A phenylalanine on a cysteine-bearing loop is the landmark of this site, with an arginine on a nearby strand. The target is an EfeO-type cupredoxin-like domain-containing protein from a mine drainage metagenome, and the binder is an antibody Fv. Nothing was measured in the lab: every structure and outcome here came from computational prediction.

Target sequence: MKRTLTTFIATLALVALGAGARPAGAAGVTNEVAAAGATSIVASSDGKFTPSTIVMHVGKTTTLHLTSSGGVHGLVSNRLHIPLTRIQPGKTVNVAVTPTKAGTYVLPCAIFCGLNHANMKLTVIVKQ

Starting design: VH: EVQLQQSGTVLARPGASVKMSCKASGYTFTDYYMHWVKQRPGQGLEWIGTISPKINKASYNQKFKGKAKLTAVTSASTAYMEVSSLTNEDSAVYYCTRLGNADDDGTDYWGQGTSVTVSS VL: DVLMTQTPLSLPVSLGDQASISCRSSQSFLYSNRDSVLEWYLQKPGQSPKLLIYKGSDRASGVPDRFSGSGSGTDFTLKISRVEAEDLGVYYCFQYLRTLTFGGGTKLEIK

Predicted structure:
């Protein structure tokens, strides 16, 4: 018998696991990232969030584990009730998000990061 | 403890170039962007550009594209700015700073400034 | 781009006075927890700028509690409850949400 795992992090593709060194989920896989519980996002010096798109569900809490691989970056969303959150190298910042309305939310990087800043965004797809 | 140590005062002629340095210590140089800021005598602060030492790429205020060139040498933990085709309008104090990157306790980091005087 | 407008340009005071400096942003930064990307700097003659206030209202390391920042949306204020000689210099507001922009500065000086 087998229990198919997981999971959020179980993919070892290029992802880390554990307290701080979890690799991001596989690039472009929004459904895995949107599984209830937690989602890791890395902001990088070239002005990207990885993954750049995540899926959430109305009324379900997703905890974002935010890290930087270089530079200070930020997220903020009045509509998703995300306070201005600094994402610094060497630290993991956790933000719990419980969306109340379905829709697609585009969150530009909230702290000027210099490189590719105009295009640096996290897309949050909220489904019912 | 974080320090940003800048190179010394420059007296230059019009048309010349100057390359100034900003040596970082007390943190992992490649972890943070470095910003450069200009201040003419008696004037306000003006952002010039930003460099990522990790990938050695820079982004510029449009006003300074072609005037300023930002580089970094990671083995020396040093950022550089070159200002070319100097005119009197380039006479200023130039700062390197981690600007907007205060630590959790609200500590910011600026170099002491490099004064450049361009005279004919 | 975000434009930051400071008033007044010059603020003459007597020592011990309360001082108030305004900064207006061309773009709103109102957030649900009232955080902002607005900072205040003091530059004394011959020195680098030094951070006084970050996140609109949080005092930087070593800054006395006579300094307070407030405001939201587009309008922000720095107050000094009792001006001391060491407070004299030029104050700048600064924002870093989408661009890096300083206000034009406010010179706090003795009457």
């Amino acid at each position: 018998m087998k229990r198919t795992l997981t999971t959020f992090i179980a993919t070892l593709a290029l992802v880390a696991l554990g307290a701080g060194a979890r690799p991001a989920g596989a690039a472009g896989v929004t459904n895995e990232v949107a599984a209830a519980g937690a989602t890791s996002i890395v902001a990088s010096s070239d002005g990207k969030f990885t993954p750049s798109t995540i899926v959430m569900h109305v009324g379900k809490t997703t905890t974002l584990h935010l890290t930087s691989s270089g530079g200070v970056h930020g997220l903020v969303s009045n509509r998703l009730h995300i306070p201005l959150t600094r994402i610094q190298p060497g630290k993991t910042v956790n933000v719990a998000v419980t969306p109340t309305k379905a829709g697609t939310y585009v969150l530009p990087c909230a702290i000027f990061c210099g490189l590719n800043h105009a295009n640096m965004k996290l897309t949050v797809i909220v489904k019912q | 403890e974080v320090q940003l140590q800048q190179s010394g005062t420059v007296l230059a002629r019009p048309g010349a170039s100057v390359k100034m340095s900003c040596k970082a210590s007390g943190y992992t140089f490649t972890d943070y962007y470095m910003h450069w800021v200009k201040q003419r005598p008696g004037q306000g602060l003006e952002w010039i550009g930003t460099i990522s030492p990790k990938i050695n790429k820079a982004s510029y205020n449009q006003k300074f594209k072609g005037k300023a060139k930002l580089t970094a040498v990671t083995s020396a933990s040093t950022a550089y700015m070159e200002v070319s085709s100097l005119t009197n309008e380039d006479s200023a104090v130039y700062y390197c700073t981690r600007l907007g990157n205060a630590d959790d306790d609200g500590t910011d980091y600026w170099g002491q400034g490099t004064s450049v005087t361009v005279s004919s | 781009d975000v434009l930051m407008t400071q008033t007044p340009l010059s603020l003459p005071v007597s020592l011990g006075d309360q001082a108030s400096i305004s900064c207006r942003s061309s773009q709103s930064f109102l957030y649900s927890n009232r955080d902002s990307v607005l900072e205040w700097y003091l530059q004394k003659p011959g020195q680098s700028p030094k951070l006084l206030i970050y996140k609109g209202s949080d005092r930087a390391s070593g800054v006395p509690d006579r300094f307070s920042g407030s405001g939201s949306g587009t309008d922000f204020t720095l107050k000094i409850s009792r001006v001391e000689a060491e407070d004299l210099g030029v104050y700048y507001c600064f924002q870093y949400l989408r661009t890096l922009t300083f206000g034009g500065g406010t010179k706090l000086e003795i009457k």

The prefixes H: and L: mark the binder's heavy and light chains, each numbered sequentially, and residues without a prefix belong to the target.

## Variant 1

Changing H:serine 52 to threonine (CDR-H2), with L:aspartate 35 to isoleucine and L:valine 37 to methionine (CDR-L1), sharply decreased predicted affinity. Both light-chain residues had rested against Leu84, while H:Ser52 had grazed Ser45 and Leu115. Crowding was possible, but no reliable pose emerged to show it.

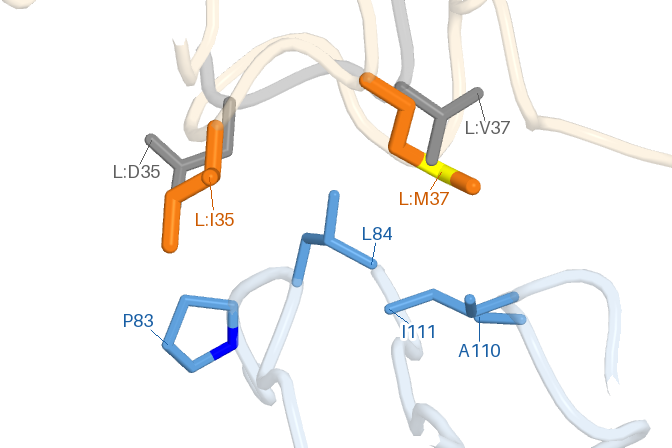
L:valine 37 to methionine and L:aspartate 35 to isoleucine near Leu84 and Ala110, with old side chains gray, new ones orange and the target blue. Dashes in these pictures mark polar contacts in a single prediction; the description keeps to bonds found in a majority of the models.

## Variant 2

With L:leucine 100 changed to phenylalanine (CDR-L3), the variant came out ahead in the prediction and became the working design. The leucine had lain against Phe112, and the ring reached His117 as well. That wider aromatic contact apparently outweighed lost packing at Gly114, Arg86 and Ala110.

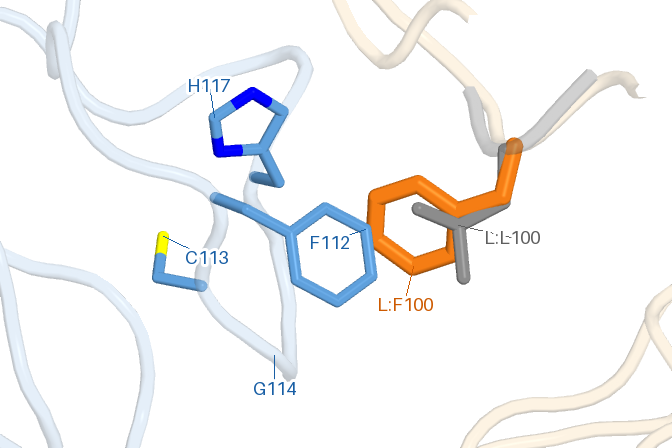
L:leucine 100 to phenylalanine near Phe112 and His117, with the old binder overlaid on the new pose.

## Variant 3

H:tyrosine 33 to arginine (CDR-H1), H:serine 59 to leucine (CDR-H2), H:leucine 99 to tyrosine (CDR-H3) and L:lysine 55 to arginine (CDR-L2) left the design far behind in the prediction. H:Tyr33 had covered Ser45, Gly71, His73, Cys113 and Leu115, and H:Leu99 had met Phe112. The position of L:Lys55, close to Arg86, stayed positively charged. Without a dependable pose, no single cause could be identified.

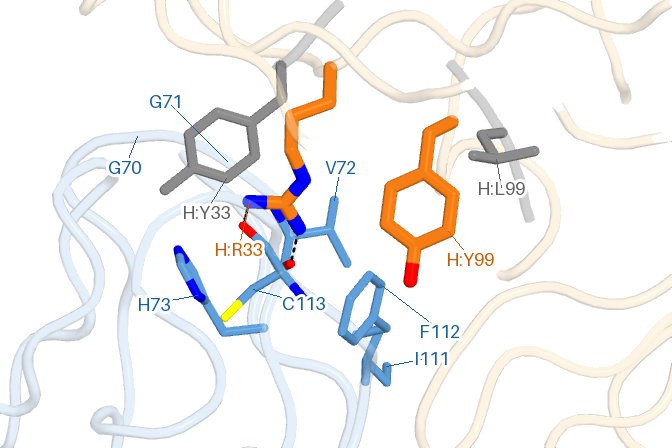
H:tyrosine 33 to arginine and H:leucine 99 to tyrosine near His73, Phe112 and Cys113.

## Variant 4

H:tyrosine 33 to asparagine, H:asparagine 101 to tyrosine (CDR-H3) and L:phenylalanine 100 back to leucine together increased predicted affinity greatly. All three were carried forward.

The pose shifted. H:Asn33 exchanged the tyrosine's broad packing and its bond to Ser45 for a hydrogen bond to the Cys113 backbone. H:Tyr101 retained a backbone bond to Arg86, while its ring settled against Ile111 and it hydrogen-bonded to the Phe112 backbone. L:Leu100 kept Phe112 but let go of His117. Polar groups suited to the loop's exposed backbone may have helped, though no change was tested alone.

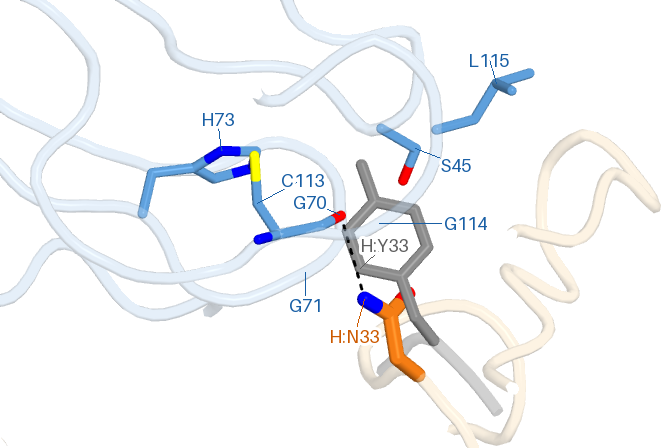
H:tyrosine 33 to asparagine near Ser45, His73 and Cys113.

## Variant 5

H:serine 52 to threonine, L:lysine 55 to proline, and the CDR-L3 changes L:arginine 98 to asparagine and L:threonine 99 to aspartate left predicted affinity about level, so the working design stood. Proline removed a like charge beside Arg86, but H:Asp104 moved its salt bridge from Arg86 to Lys91, and H:Thr52 lacked the serine's hydrogen bond to Ser45. Gains and losses may have cancelled. Both CDR-L3 positions remained peripheral.

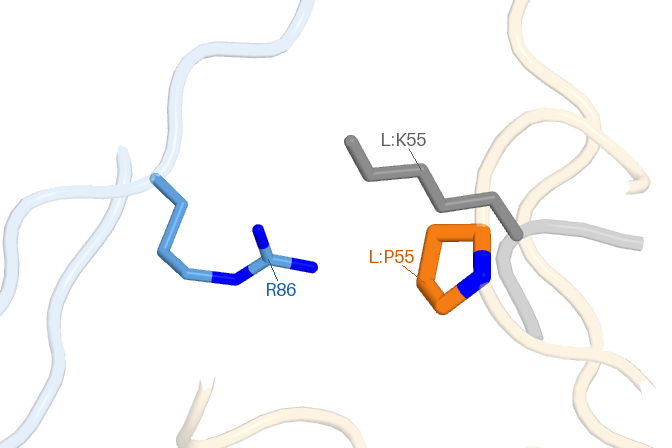
L:lysine 55 to proline beside Arg86.

## Variant 6

Combining H:serine 52 to phenylalanine, H:serine 59 to leucine, L:aspartate 35 to alanine and L:arginine 98 to aspartate brought a large decrease in predicted affinity. H:Phe52 traded the Ser45 bond for packing on Gly114 and Leu115, and H:Leu59 met Phe112 and Leu115 instead of Gly114. L:Ala35 hardly reached Leu84, and position L:98 stayed marginal. The added hydrophobic contact evidently did not offset the losses.

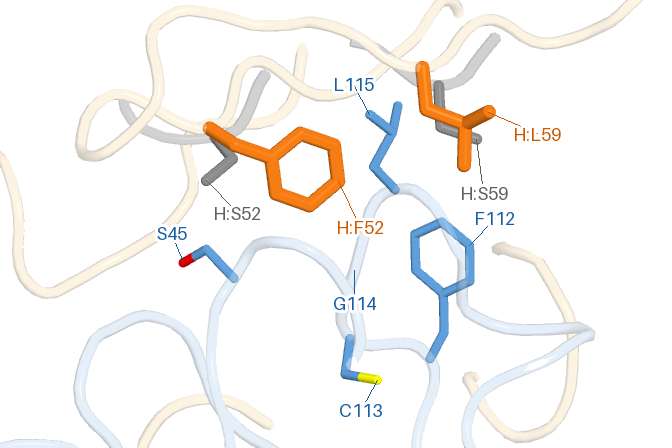
H:serine 59 to leucine and H:serine 52 to phenylalanine near Ser45, Phe112 and Leu115.

## Variant 7

The variant with H:serine 52 to lysine, H:aspartate 104 to threonine (CDR-H3) and L:tyrosine 96 to aspartate (CDR-L3) came out far behind in the prediction. H:Asp104 had formed a salt bridge with Arg86, and L:Tyr96 had hydrogen-bonded to that arginine while covering Ile111. Removing both, along with the Ser45 partner, plausibly cost too much, but the new pose was too uncertain to tell.

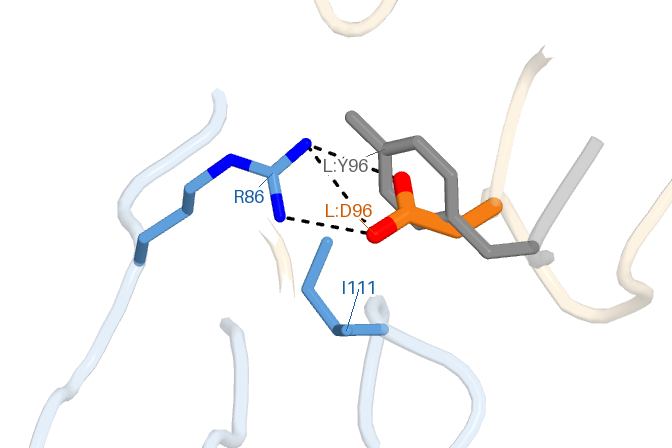
L:tyrosine 96 to aspartate near Arg86 and Ile111.

## Variant 8

Predicted affinity decreased with H:serine 52 to valine, H:isoleucine 55 to leucine (CDR-H2), H:serine 59 to glycine and H:tyrosine 101 to histidine. H:His101 kept the backbone bond to Arg86 but lost Ile111 and Phe112, perhaps because its ring was shorter. H:Val52 touched Leu115 instead of bonding to Ser45, and H:Gly59 only brushed Gly114. H:Leu55 preserved the contacts with Ser45 and Asp46.

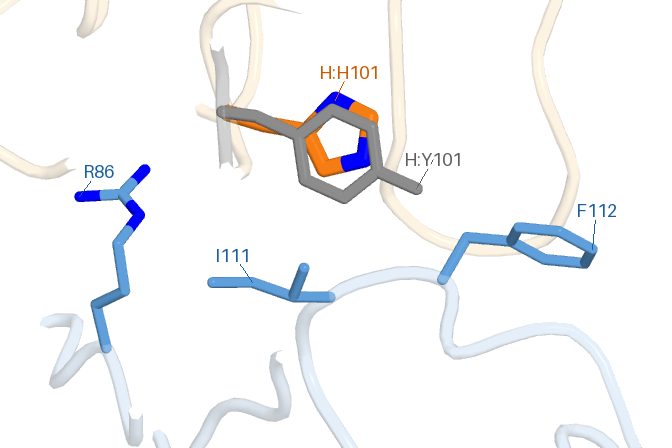
H:tyrosine 101 to histidine near Arg86, Ile111 and Phe112.

## Variant 9

H:aspartate 31 to tyrosine (CDR-H1), H:alanine 58 to leucine (CDR-H2), H:tyrosine 101 to valine and L:arginine 98 to phenylalanine decreased predicted affinity steeply. H:Asp31 had bonded backbone to backbone with Gly71 and leaned on Pro89, whereas H:Ala58 and L:Arg98 had been marginal. Valine could not supply the ring or hydroxyl of H:Tyr101, a possible cause, although no trustworthy pose was found.

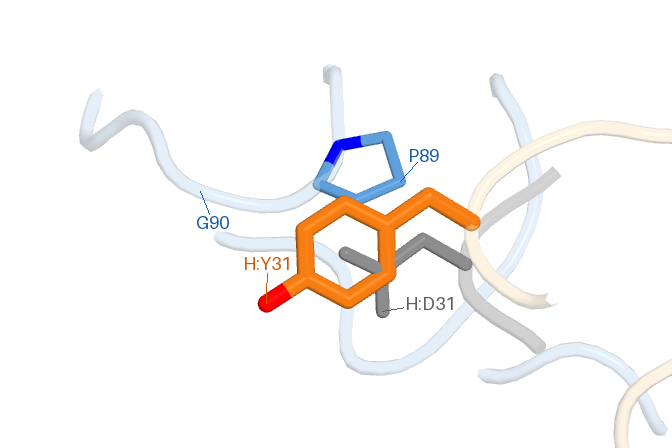
H:aspartate 31 to tyrosine near Pro89 and Gly90.

## Variant 10

Changing H:asparagine 33, H:serine 52 and H:asparagine 56 (CDR-H2) each to aspartate, with L:leucine 97 to phenylalanine (CDR-L3), put the design far behind in the prediction. The hydrogen bonds to Cys113 and Ser45 disappeared, and H:56 still made no steady contact. L:Phe97 lay against Val76 and Ala110 without the leucine's backbone bonds to Phe112 and His117. The pose moved, and CDR-H1 lost Gly71 and Pro89. Aspartate, unlike asparagine, normally has no side-chain donor, which may explain the lost Cys113 bond.

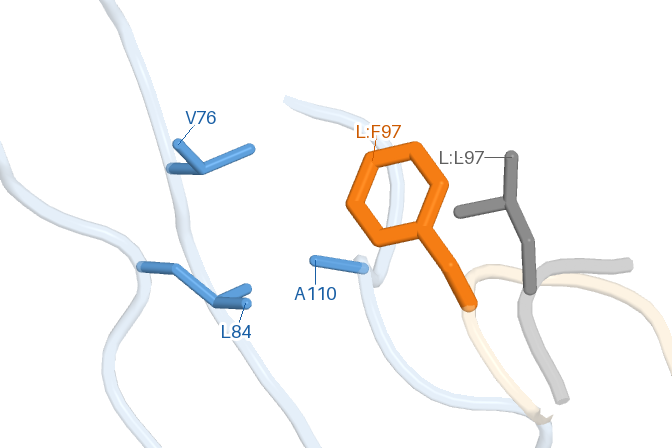
L:leucine 97 to phenylalanine near Val76, Leu84 and Ala110.

## Variant 11

H:isoleucine 55 to glutamine, L:tyrosine 31 to valine (CDR-L1), L:aspartate 35 to tyrosine and L:tyrosine 96 to histidine came out behind in the prediction. Several contacts were added: H:Gln55 bonded to Ser45, L:Val31 reached Leu84 as well as Val76, and L:Tyr35 reached Pro83. However, L:His96 lost the hydrogen bond to Arg86 while keeping Ile111 and Phe112, and H:Ser59 left Gly114. Those losses may have mattered more.

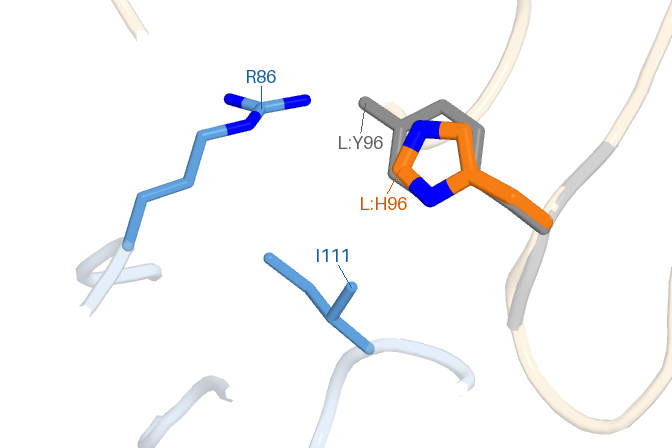
L:tyrosine 96 to histidine near Arg86 and Ile111.

## Variant 12

A large drop in predicted affinity followed H:lysine 54 to arginine (CDR-H2), H:isoleucine 55 to proline, H:tyrosine 101 to serine and L:valine 37 to leucine. In a shifted pose, H:Arg54 moved from Ser69 to Gly71 and Pro89, and H:Pro55 left Ser45 and Asp46 for Gly70. H:Ser101 scarcely met Ile111, L:Leu37 had no steady partner, and H:Asn33 lost Cys113. The weakened hold on the Phe112 loop was a likely contributor.

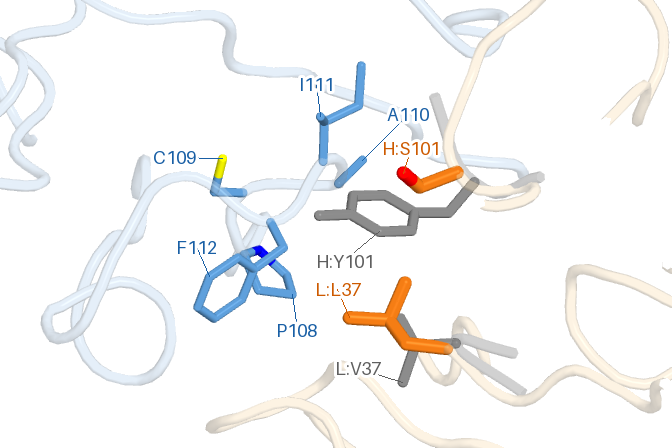
H:tyrosine 101 to serine and L:valine 37 to leucine near Ala110, Ile111 and Phe112, with the old binder overlaid on the new pose.

## Variant 13

On its own, L:leucine 97 to phenylalanine decreased predicted affinity. The ring rested on Ala110, and the backbone bonds to Phe112 and His117 were again missing. The bulkier side chain probably pushed the CDR-L3 backbone out of hydrogen-bonding position.

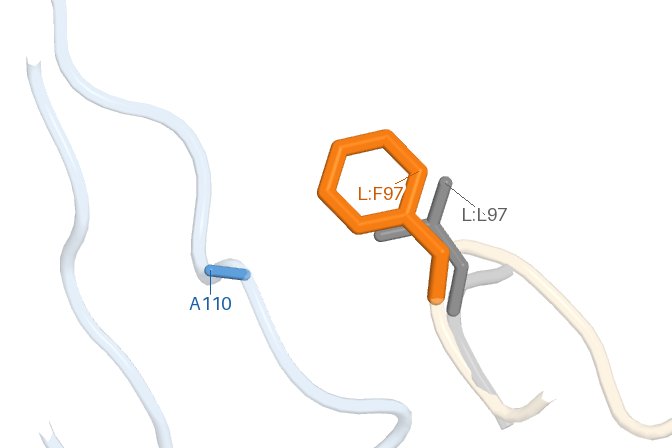
L:leucine 97 to phenylalanine beside Ala110.

## Variant 14

L:serine 36 to alanine (CDR-L1) made no appreciable difference to predicted affinity and was not adopted. The serine had no steady target contact and the alanine only skimmed Arg86, so the hydroxyl seemed dispensable.

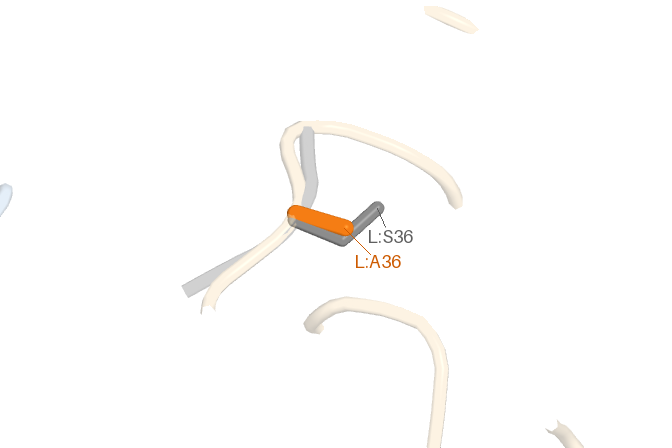
L:serine 36 to alanine, with the old binder overlaid on the new pose and no target residue close enough to draw.

## Variant 15

H:glycine 100 to glutamate (CDR-H3), L:arginine 34 to glycine (CDR-L1), L:serine 36 to alanine and L:arginine 98 to phenylalanine came out ahead in the prediction, giving a new working design.

Where the glycine had made no steady contact, H:Glu100 formed a salt bridge and a backbone bond with Arg86. H:Asp103 replaced H:Asp104 as another salt-bridge partner, L:Lys55 no longer sat close to the arginine, and L:Ser32 gained a bond to Asn78. The three changed light-chain residues made little or no contact. Better charge pairing around Arg86 was a plausible reason, though the glutamate was never tested alone.

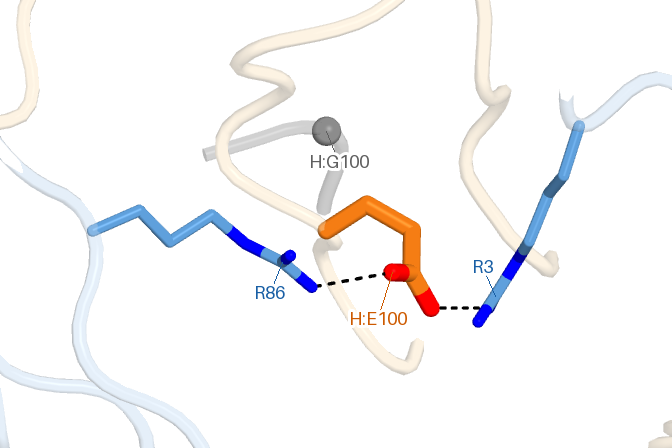
H:glycine 100 to glutamate near Arg3 and Arg86, with the old binder overlaid on the new pose.

## Variant 16

Predicted affinity held roughly steady with H:glycine 106 to glutamine (CDR-H3), which was not kept. The glycine had no stable partner, and the glutamine just brushed Arg86 and Gln88. H:Tyr101 lost its backbone bond to Arg86 without an evident net cost.

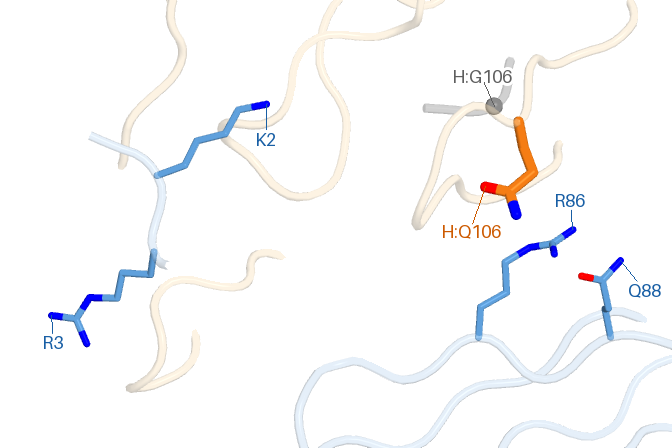
H:glycine 106 to glutamine near Arg86 and Gln88.

## Variant 17

H:aspartate 31 to glutamine fell behind in the prediction. Its contacts with Gly71 and Pro89 were unchanged, so they did not explain the result. Farther away, Arg86 lost its salt bridge with H:Asp103 and its bond to the H:Glu100 backbone, and L:Lys55 drew close again. The effect may therefore have been indirect.

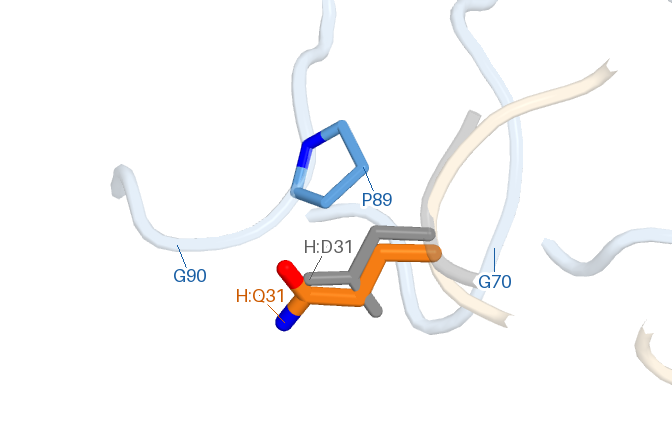
H:aspartate 31 to glutamine near Gly70 and Pro89.

## What the target wants

The best design was variant 15, which also carried H:Asn33 and H:Tyr101 from variant 4. It came out far ahead of the start, with a confidently predicted interface.

Final design: VH: EVQLQQSGTVLARPGASVKMSCKASGYTFTDYNMHWVKQRPGQGLEWIGTISPKINKASYNQKFKGKAKLTAVTSASTAYMEVSSLTNEDSAVYYCTRLEYADDDGTDYWGQGTSVTVSS VL: DVLMTQTPLSLPVSLGDQASISCRSSQSFLYSNGDAVLEWYLQKPGQSPKLLIYKGSDRASGVPDRFSGSGSGTDFTLKISRVEAEDLGVYYCFQYLFTLTFGGGTKLEIK

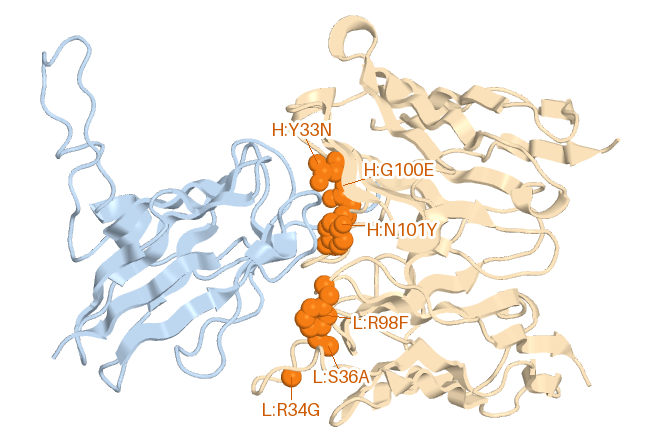
The final complex, with the target pale blue, the binder pale orange and side chains that differ from the start as orange spheres.

The predictions favored a binder that both packed against the Phe112 loop and hydrogen-bonded to its backbone. H:Trp47, H:Thr50 and L:Leu100 surrounded Phe112, tyrosines at H:101 and L:96 covered Ile111, and a compact amide at H:33 bonded to Cys113. Leucine at L:97 allowed a backbone bond to His117. At Arg86, the predictions favored acidic partners, H:Glu100 and H:Asp103, with positive charge kept away. Around the rim, H:Asp31 met Gly71 and Pro89, while CDR-L1 contacted Val76, Asn78 and Leu84.

The clearest changes to avoid were phenylalanine at L:97 and glutamine at H:31, each of which decreased predicted affinity alone. Variants that replaced H:Tyr101 or L:Tyr96, or put a bulky or charged residue at H:52, also fell behind, though always alongside other changes. Extra hydrophobic contact generally did not make up for lost hydrogen bonds in these predictions.